Editing a helical minibinder against a Pseudomonas HEAT repeat protein

The starting design was a 72-residue minibinder that laid two helices against a HEAT repeat domain-containing protein from Pseudomonas.

Target sequence: MTCKNATLPEILELSPRLEDADPGVRRLALIELADLELPEALPLLVAALRGDPDPGVRGEAARLLEAWEEDAVVDALCAALADPVPAVADSAAQSLGELKEPAVGRRLLPW

Starting binder: NSSKLSEEKRERVIRLYNEGKKIAKRVFDFIIEEAEKGGENSPKIIEEALELLAKISSPFLIAMIKIILSPN

Predicted structure:
């Protein structure tokens, strides 16, 4: 039930803001991206966690990824445990803890 | 006192969005963090974040406005 095809242009509109010079703009763009709940958003969130120079943005990506049940999320969060900034690694660990609990992954329904 | 009341209203707003989506809660927390940062771009970023919050949780936004505008 859905507007899946109608929301791909929204991802394209977000792409420039994901590369904005201001990390606050990038963080907000990631939050907007995660709200779309489209599978196409997942690789962009993972890319931000793995590569954004700002630890606030990386930490945001780590927190947002806990809402996703994909195997790629676990891989990305595990890699983020080695992040040089402790706050990012802590966010990744917290999100991994949420995924390990049996009830968390199945709560993506109709919210 | 007025600071205390404002914090109580924030807590009620946060609870409402916790029943909705984690994303809505994240947007609200982001707004507070950005407001506390007080950067040069923060007002514009907060305005955009408020628009996103309204879109995500229009029913919760209406309830939140009623709380903020509440006489008590």
């Amino acid at each position: 039930m859905t507007c899946k095809n109608a929301t791909l242009p929204e991802i394209l509109e977000l792409s420039p803001r994901l590369e904005d010079a201001d990390p606050g703009v990038r963080r907000l763009a990631l939050i907007e991206l995660a709200d779309l709940e489209l599978p196409e958003a997942l690789p962009l969130l993972v890319a931000a966690l793995r590569g954004d120079p700002d630890p606030g943005v990386r930490g945001e990506a780590a927190r947002l990824l806990e809402a996703w049940e994909e195997d790629a999320v676990v891989d990305a969060l595990c890699a983020a445990l080695a992040d040089p900034v402790p706050a990012v690694a802590d966010s990744a660990a917290q999100s991994l803890g949420e995924l390990k609990e049996p009830a968390v992954g199945r709560r993506l329904l109709p919210w | 006192n007025s600071s205390k009341l404002s914090e109580e209203k924030r807590e009620r707003v946060i609870r409402l969005y916790n029943e909705g989506k984690k994303i809505a809660k994240r947007v609200f927390d982001f707004i507070i963090e950005e407001a506390e940062k007080g950067g040069e771009n923060s007002p514009k970023i907060i305005e955009e974040a408020l628009e996103l919050l309204a879109k995500i949780s229009s029913p919760f936004l209406i309830a939140m406005i009623k709380i903020i505008l509440s006489p008590n």

The binder's Phe30, Ile45 and Ala49 covered a patch formed by the target's Gly24, Val25, Arg27, Leu28 and Ile31, while its Leu52 and Ile56 rested against target Glu32 and Asp35. Binder Lys22, Arg26 and Glu33 formed salt bridges with target Glu66, Glu60 and Arg27, respectively, and binder Asn41 hydrogen-bonded to target Asp22. All structures and binding effects described here were computed rather than measured. Each design edited the binder of the current lead and was compared with it.

The first design, Ile23→Tyr with Glu33→Asp, was predicted to be beneficial. On the first helix, Ile23 had only grazed the target, whereas the larger tyrosine lay against target Ala34, Asp35, Glu37 and Leu64. Asp33 kept the salt bridge to target Arg27. Elsewhere, binder Lys55 gained a bridge to target Glu32 and Lys22 lost its own. Fuller packing at 23 was a plausible cause, though the edits were not separated. Both were carried forward.

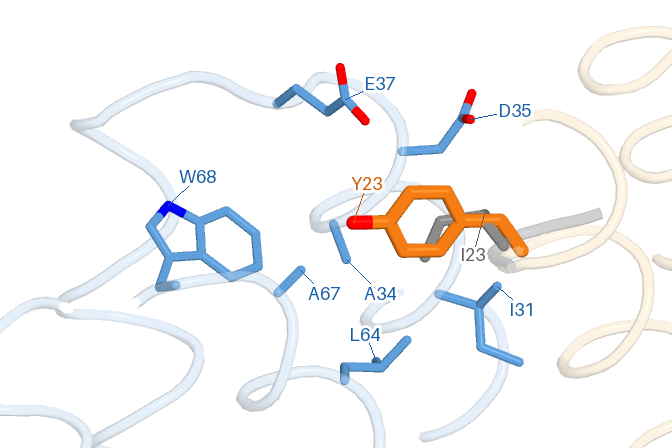
Ile23→Tyr near target Ala34, Asp35, Glu37 and Leu64, with the old side chain gray, the new one orange and target residues blue. Dashes in these pictures mark polar contacts in a single prediction; some don't hold up in repeat predictions, and the text doesn't count them.

Lys22→Arg with Ile45→Val was expected to reduce affinity sharply. The binder could no longer be placed reliably, so its new contacts were unknown. Lys22 had been marginal in the current lead, but Ile45, on the second helix, had covered target Gly24 and Val25. Valine, a carbon smaller, may have left that spot underfilled.

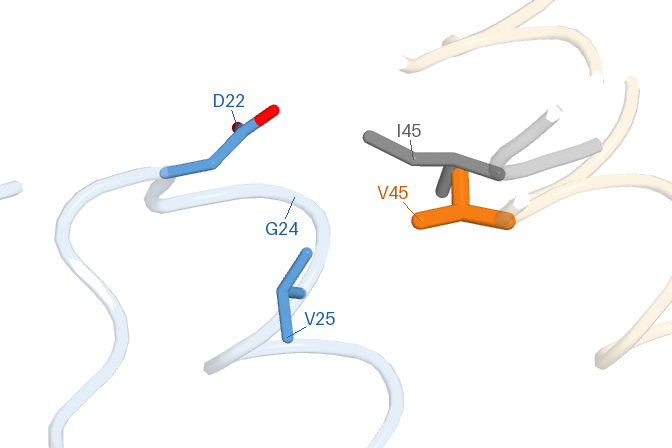
Ile45→Val beside target Asp22, Gly24 and Val25.

Lys22→Tyr and Val27→Met gave a much poorer predicted binder, with no dependable placement. Lys22 had only brushed target Glu37 and Ala67, and Val27 target Ile31. Such light contacts did not explain the loss, although the bulkier replacements might have crowded the interface.

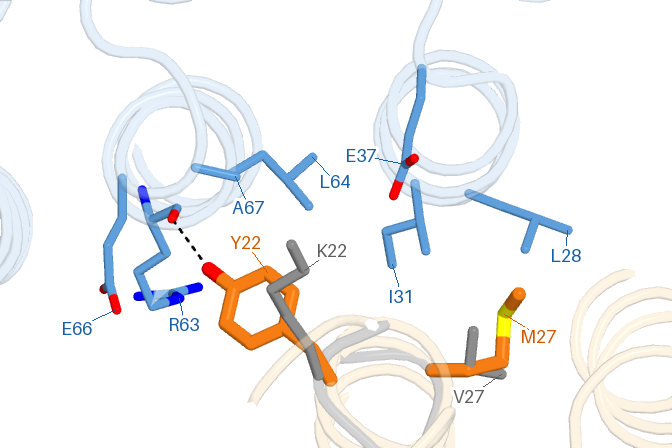
Lys22→Tyr and Val27→Met near target Leu28, Ile31, Glu66 and Ala67.

Next came Arg26→Ile with Glu34→Lys, predicted to be strongly deleterious. Arg26 had sat near the target's positive Arg27 and Arg63, but it also bridged to target Glu60 and leaned on Ile31 and Leu64. Isoleucine could supply neither that charge nor that reach. Lys34 removed a like charge near target Asp22, yet the binding geometry became uncertain.

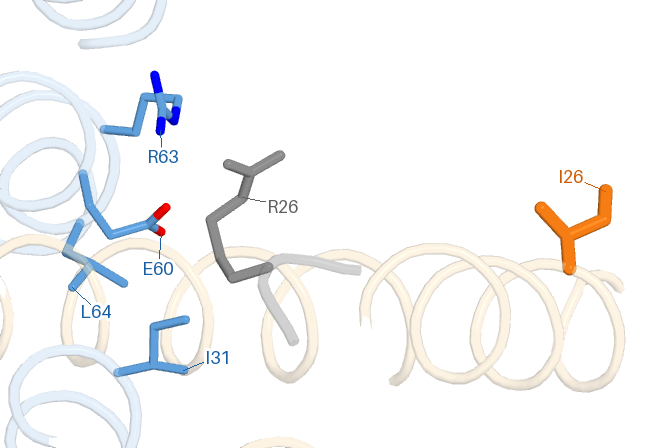
Arg26→Ile, overlaid on the earlier pose, with target Ile31, Glu60, Arg63 and Leu64.

Phe30→Tyr together with Lys37→Arg was expected to hurt considerably, and no trustworthy complex emerged. Phe30 had nestled against target Gly24, Arg27 and Leu28, where an added hydroxyl might lack room or a partner. Lys37 had paired with target Asp22, and arginine would have kept the charge but changed its geometry.

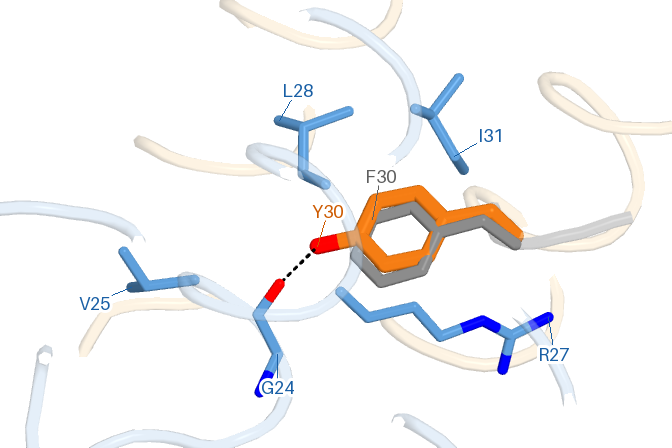
Phe30→Tyr among target Gly24, Arg27, Leu28 and Ile31.

A design carrying Lys22→Gln and Leu52→Ile was a far poorer predicted binder. Its position on the target was unresolved. Leu52 had lain against target Leu28 and Glu32, and isoleucine, which branches closer to the backbone, may have fitted less well. Gln22 also gave up a positive charge near target Glu37.

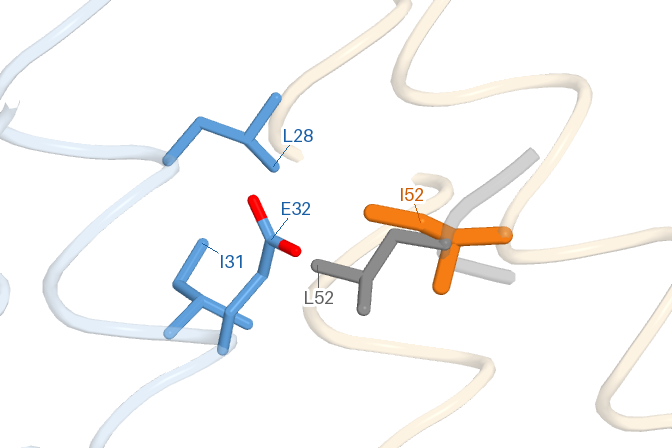
Leu52→Ile beside target Leu28, Ile31 and Glu32.

Pro59→Gly with Phe60→Arg was expected to enhance affinity greatly. Neither original residue, on the second helix, had touched the target consistently. Gly59 still did not, but Arg60 formed salt bridges with target Asp35 and Glu37 and hydrogen-bonded to the Asp35 backbone. Binder Arg15 and Lys22 also paired with target Glu37 and Glu66, respectively. Arginine's long, positive side chain suited this acidic edge, and removing proline may have helped position it. The pair entered the current lead.

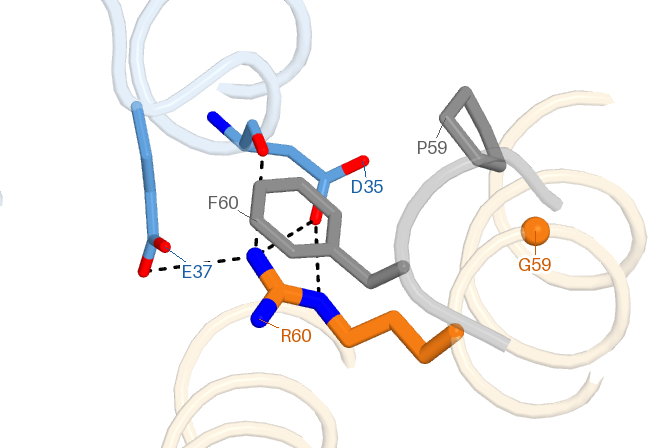
Pro59→Gly and Phe60→Arg by target Asp35 and Glu37, with the old binder overlaid on the new pose.

Arg15→Tyr and Ile56→His were predicted to be highly deleterious. Tyr15 lost arginine's salt bridge to target Glu37 and found no lasting substitute. His56 traded isoleucine's packing against target Asp35 for a hydrogen bond to it. Binder Lys22 also lost target Glu66, and Tyr23 lost target Ala34. The new bond and a few gains elsewhere apparently could not make up for this.

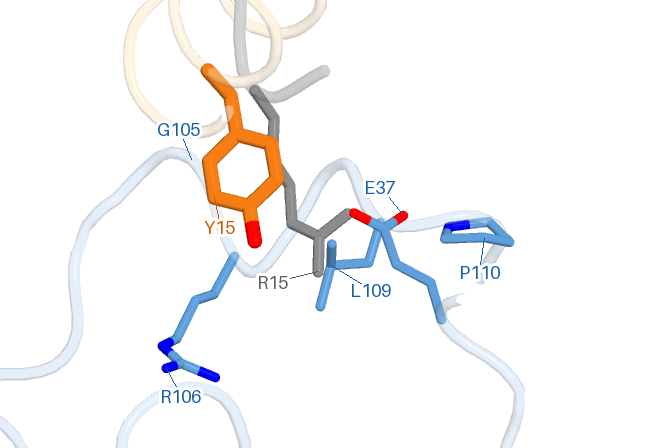
Arg15→Tyr near target Glu37, Arg106 and Leu109.

Combining Lys22→Val with Arg26→Tyr was expected to weaken binding severely, and left the binder without a credible placement. The edits removed the positive groups that had paired with target Glu66 and Glu60. As with isoleucine earlier, an uncharged residue at 26 may have been unable to replace arginine's mix of packing and charge.

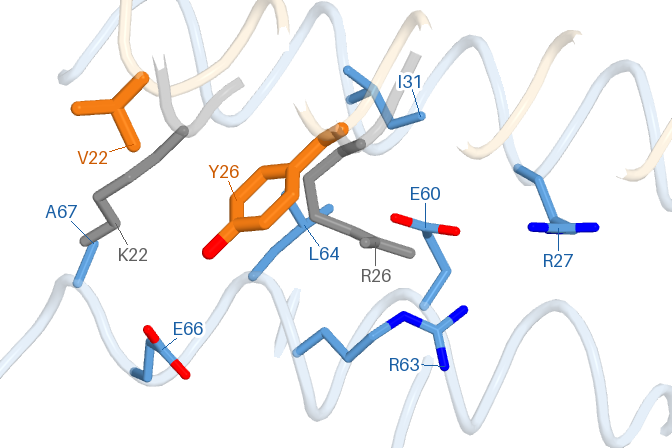
Lys22→Val and Arg26→Tyr facing target Glu60, Arg63, Leu64 and Glu66.

Asp29→Glu with Glu34→Leu made a much poorer predicted binder, whose arrangement was unclear. Asp29 had scarcely met target Arg27, and Glu34 had sat near the like-charged target Asp22, so the contacts offered no good explanation. Again, removing an apparent repulsion at 34 had not been enough to improve a design.

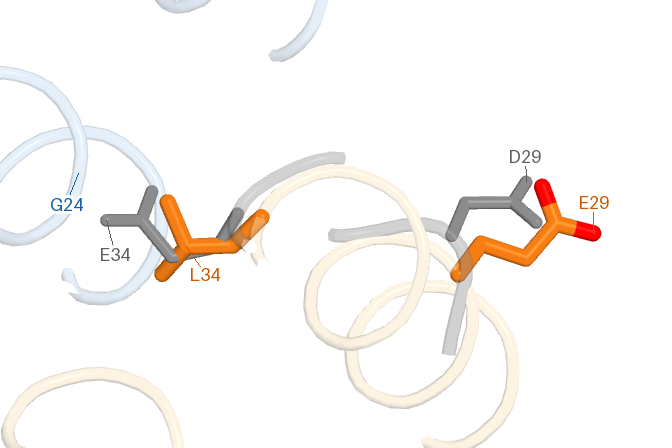
Asp29→Glu and Glu34→Leu, with target Gly24.

Ile32→Glu with Arg60→Phe was predicted to reduce affinity markedly, and the docking was uncertain. Restoring phenylalanine removed the group that had gripped target Asp35 and Glu37. This was consistent with a role for Arg60 but did not isolate it, because a charge in place of Ile32, which had no regular target contact, could have disturbed the binder's fold.

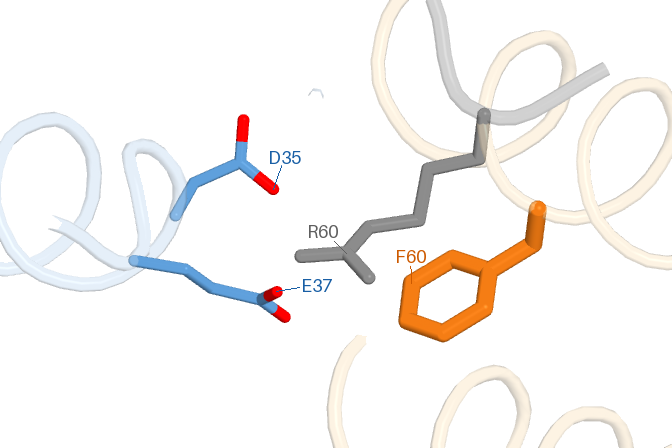
Arg60→Phe beside target Asp35 and Glu37.

Phe30→Asp and Leu52→His were expected to hurt badly. No reliable complex was found. Both original side chains had touched target Leu28, with Leu52 also reaching target Ile31 and Glu32. Polar groups pay a price for leaving water, which this hydrophobic patch probably could not repay.

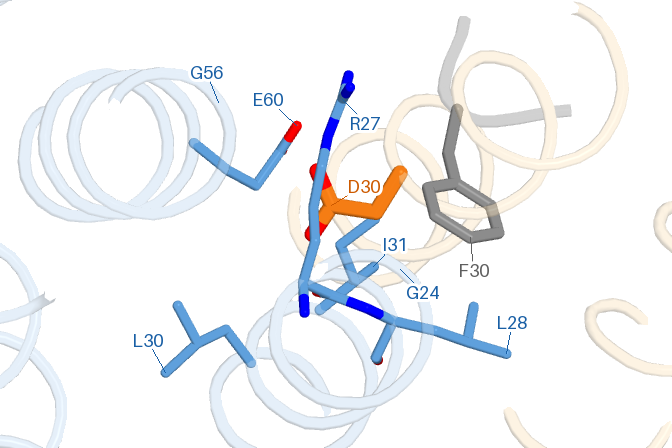
Phe30→Asp, overlaid on the earlier pose, with target Gly24, Arg27, Leu28 and Ile31.

For Ala49→Tyr with Ile56→Ala, the predicted effect was strongly deleterious, with no settled binding mode. Ala49 had fitted against target Leu28, probably leaving little space for a ring. Ala56, conversely, lacked most of the side chain that had rested on target Asp35.

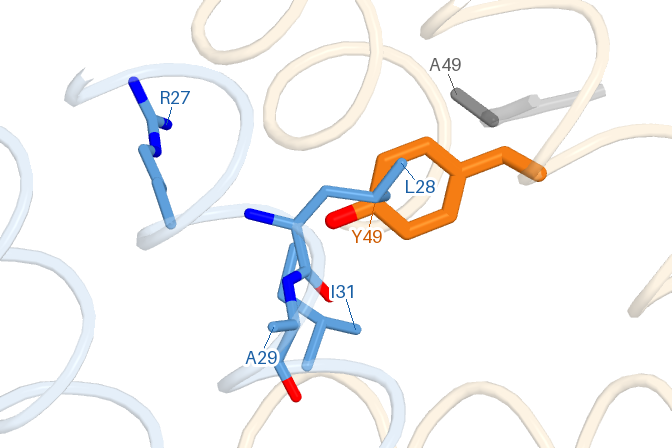
Ala49→Tyr, overlaid on the earlier pose, with target Arg27, Leu28 and Ile31.

Asp33→Leu with Asn41→Ile yielded a poorer predicted binder. Leu33 only skimmed target Arg27, where aspartate had made a salt bridge, and Ile41 lost asparagine's light touch on target Asp22. Binder Arg26 and Glu48 gained bridges to target Glu66 and Arg17, respectively, but these seemingly did not offset putting nonpolar residues opposite charged ones.

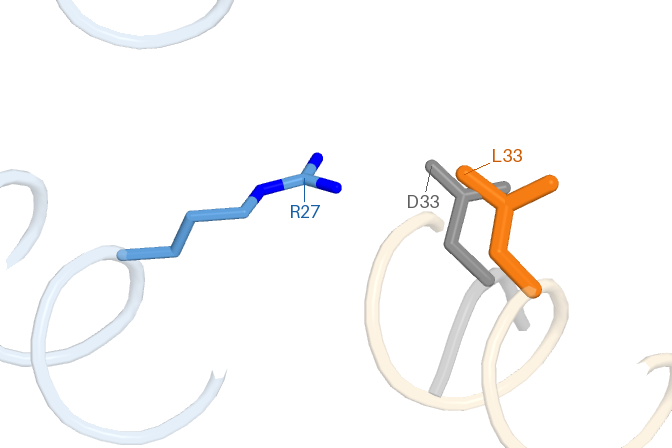
Asp33→Leu beside target Arg27.

Phe30→Gln and Lys55→Ile were expected to cut affinity substantially, and the binder's location became doubtful. Glutamine brought a polar amide to the position that had covered target Gly24 and Leu28, while isoleucine could not keep lysine's salt bridge to target Glu32. Either mismatch could have been responsible.

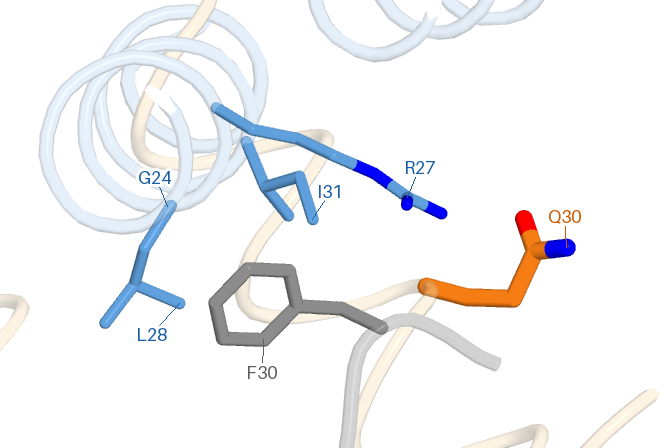
Phe30→Gln, overlaid on the earlier pose, with target Gly24, Arg27, Leu28 and Ile31.

Glu19→Met with Phe30→Val was predicted to be beneficial. Glu19 had placed a negative charge near target Glu37, whereas neutral methionine lightly touched that residue and target Ala67. Val30 kept phenylalanine's contact with target Arg27 but not with Gly24 or Leu28, and binder Asn41 regained its hydrogen bond to target Asp22. Relief of repulsion may have driven the gain, and a ring at 30 was evidently dispensable. This design became the current lead.

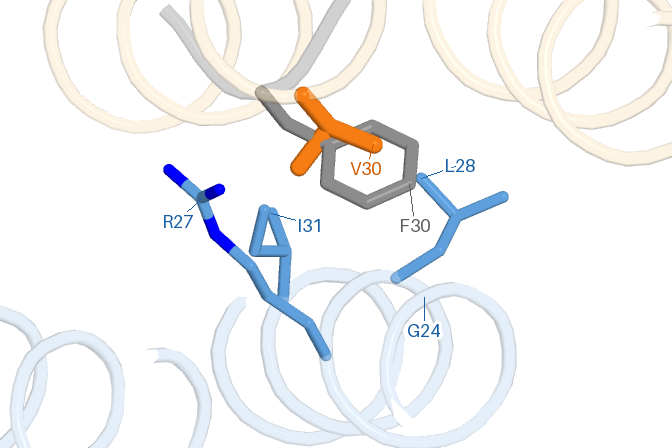
Phe30→Val near target Gly24, Arg27, Leu28 and Ile31.

Tyr23→Asp with Lys55→Glu was a far poorer predicted binder and could not be positioned with confidence. Aspartate removed the ring lying on target Ala34, Asp35 and Leu64, and glutamate reversed the charge that had paired with target Glu32. Both put acids opposite an acidic surface, making repulsion a likely cause.

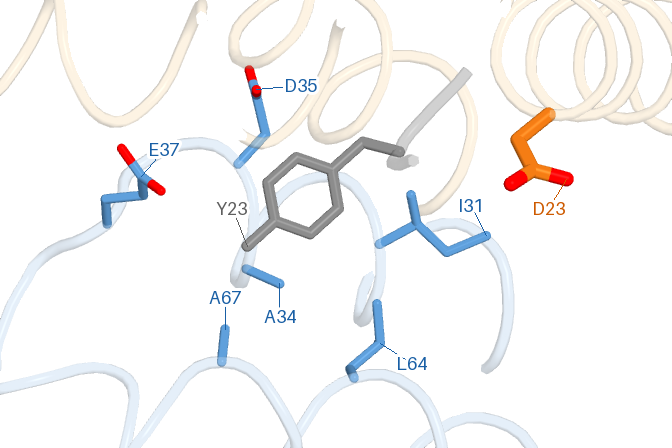
Tyr23→Asp, overlaid on the earlier pose, with target Ala34, Asp35, Glu37 and Leu64.

Val30→Ile with Ile45→Asp was expected to hurt greatly, again leaving the complex ill-defined. Val30 had touched target Arg27, and isoleucine was a modest enlargement at a site that had once held phenylalanine. Asp45 was the likelier culprit, putting a charge where isoleucine had covered target Gly24 and Val25, close to Asp22.

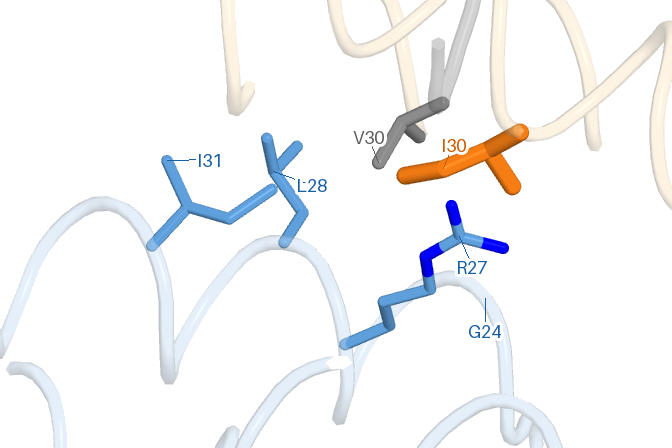
Val30→Ile near target Gly24, Arg27, Leu28 and Ile31.

The best design overall carried Glu19→Met, Ile23→Tyr, Phe30→Val, Glu33→Asp, Pro59→Gly and Phe60→Arg. It was a far better predicted binder than the start, with a confidently modelled interface.

Final binder: NSSKLSEEKRERVIRLYNMGKKYAKRVFDVIIDEAEKGGENSPKIIEEALELLAKISSGRLIAMIKIILSPN

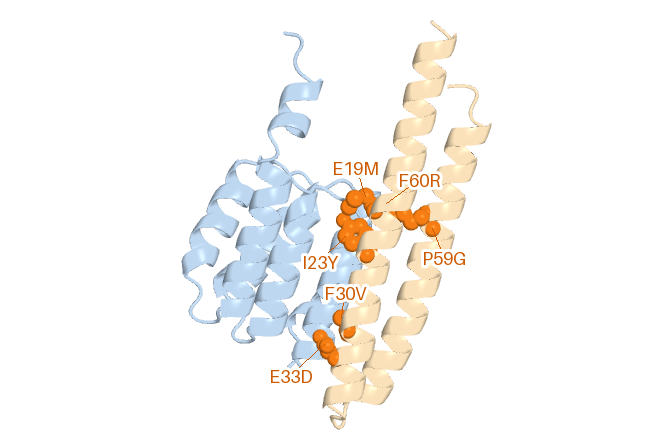
The final complex, with the target pale blue, the binder pale orange and side chains that differ from the start shown as orange spheres.

The predictions favored a hydrophobic center ringed by complementary charges, although paired edits left each position's contribution an inference. In the center, binder Val27, Ile45, Ala49 and Leu52 covered target Gly24, Val25, Leu28 and Ile31, with 49 best kept small. Position 30 accepted nonpolar phenylalanine or valine. Alongside, Tyr23 spread across target Ala34, Asp35 and Leu64, and Ile56 rested on target Asp35.

Around the rim, the predictions favored positive binder residues facing target acids: Arg60 at Asp35 and Glu37, Arg15 at Glu37, Lys22 at Glu66, Arg26 at Glu60, Lys37 at Asp22 and Lys55 at Glu32. They also favored an acid at 33 for target Arg27, a hydrogen-bonding residue at 41 for target Asp22, and a neutral residue at 19. They argued against polar groups in the center, extra bulk at 49, acids facing the target's Glu32 to Glu37 stretch, and trading away salt bridges. Even conservative substitutions appeared in designs predicted to bind far more weakly, so shape seemed to matter along with chemistry.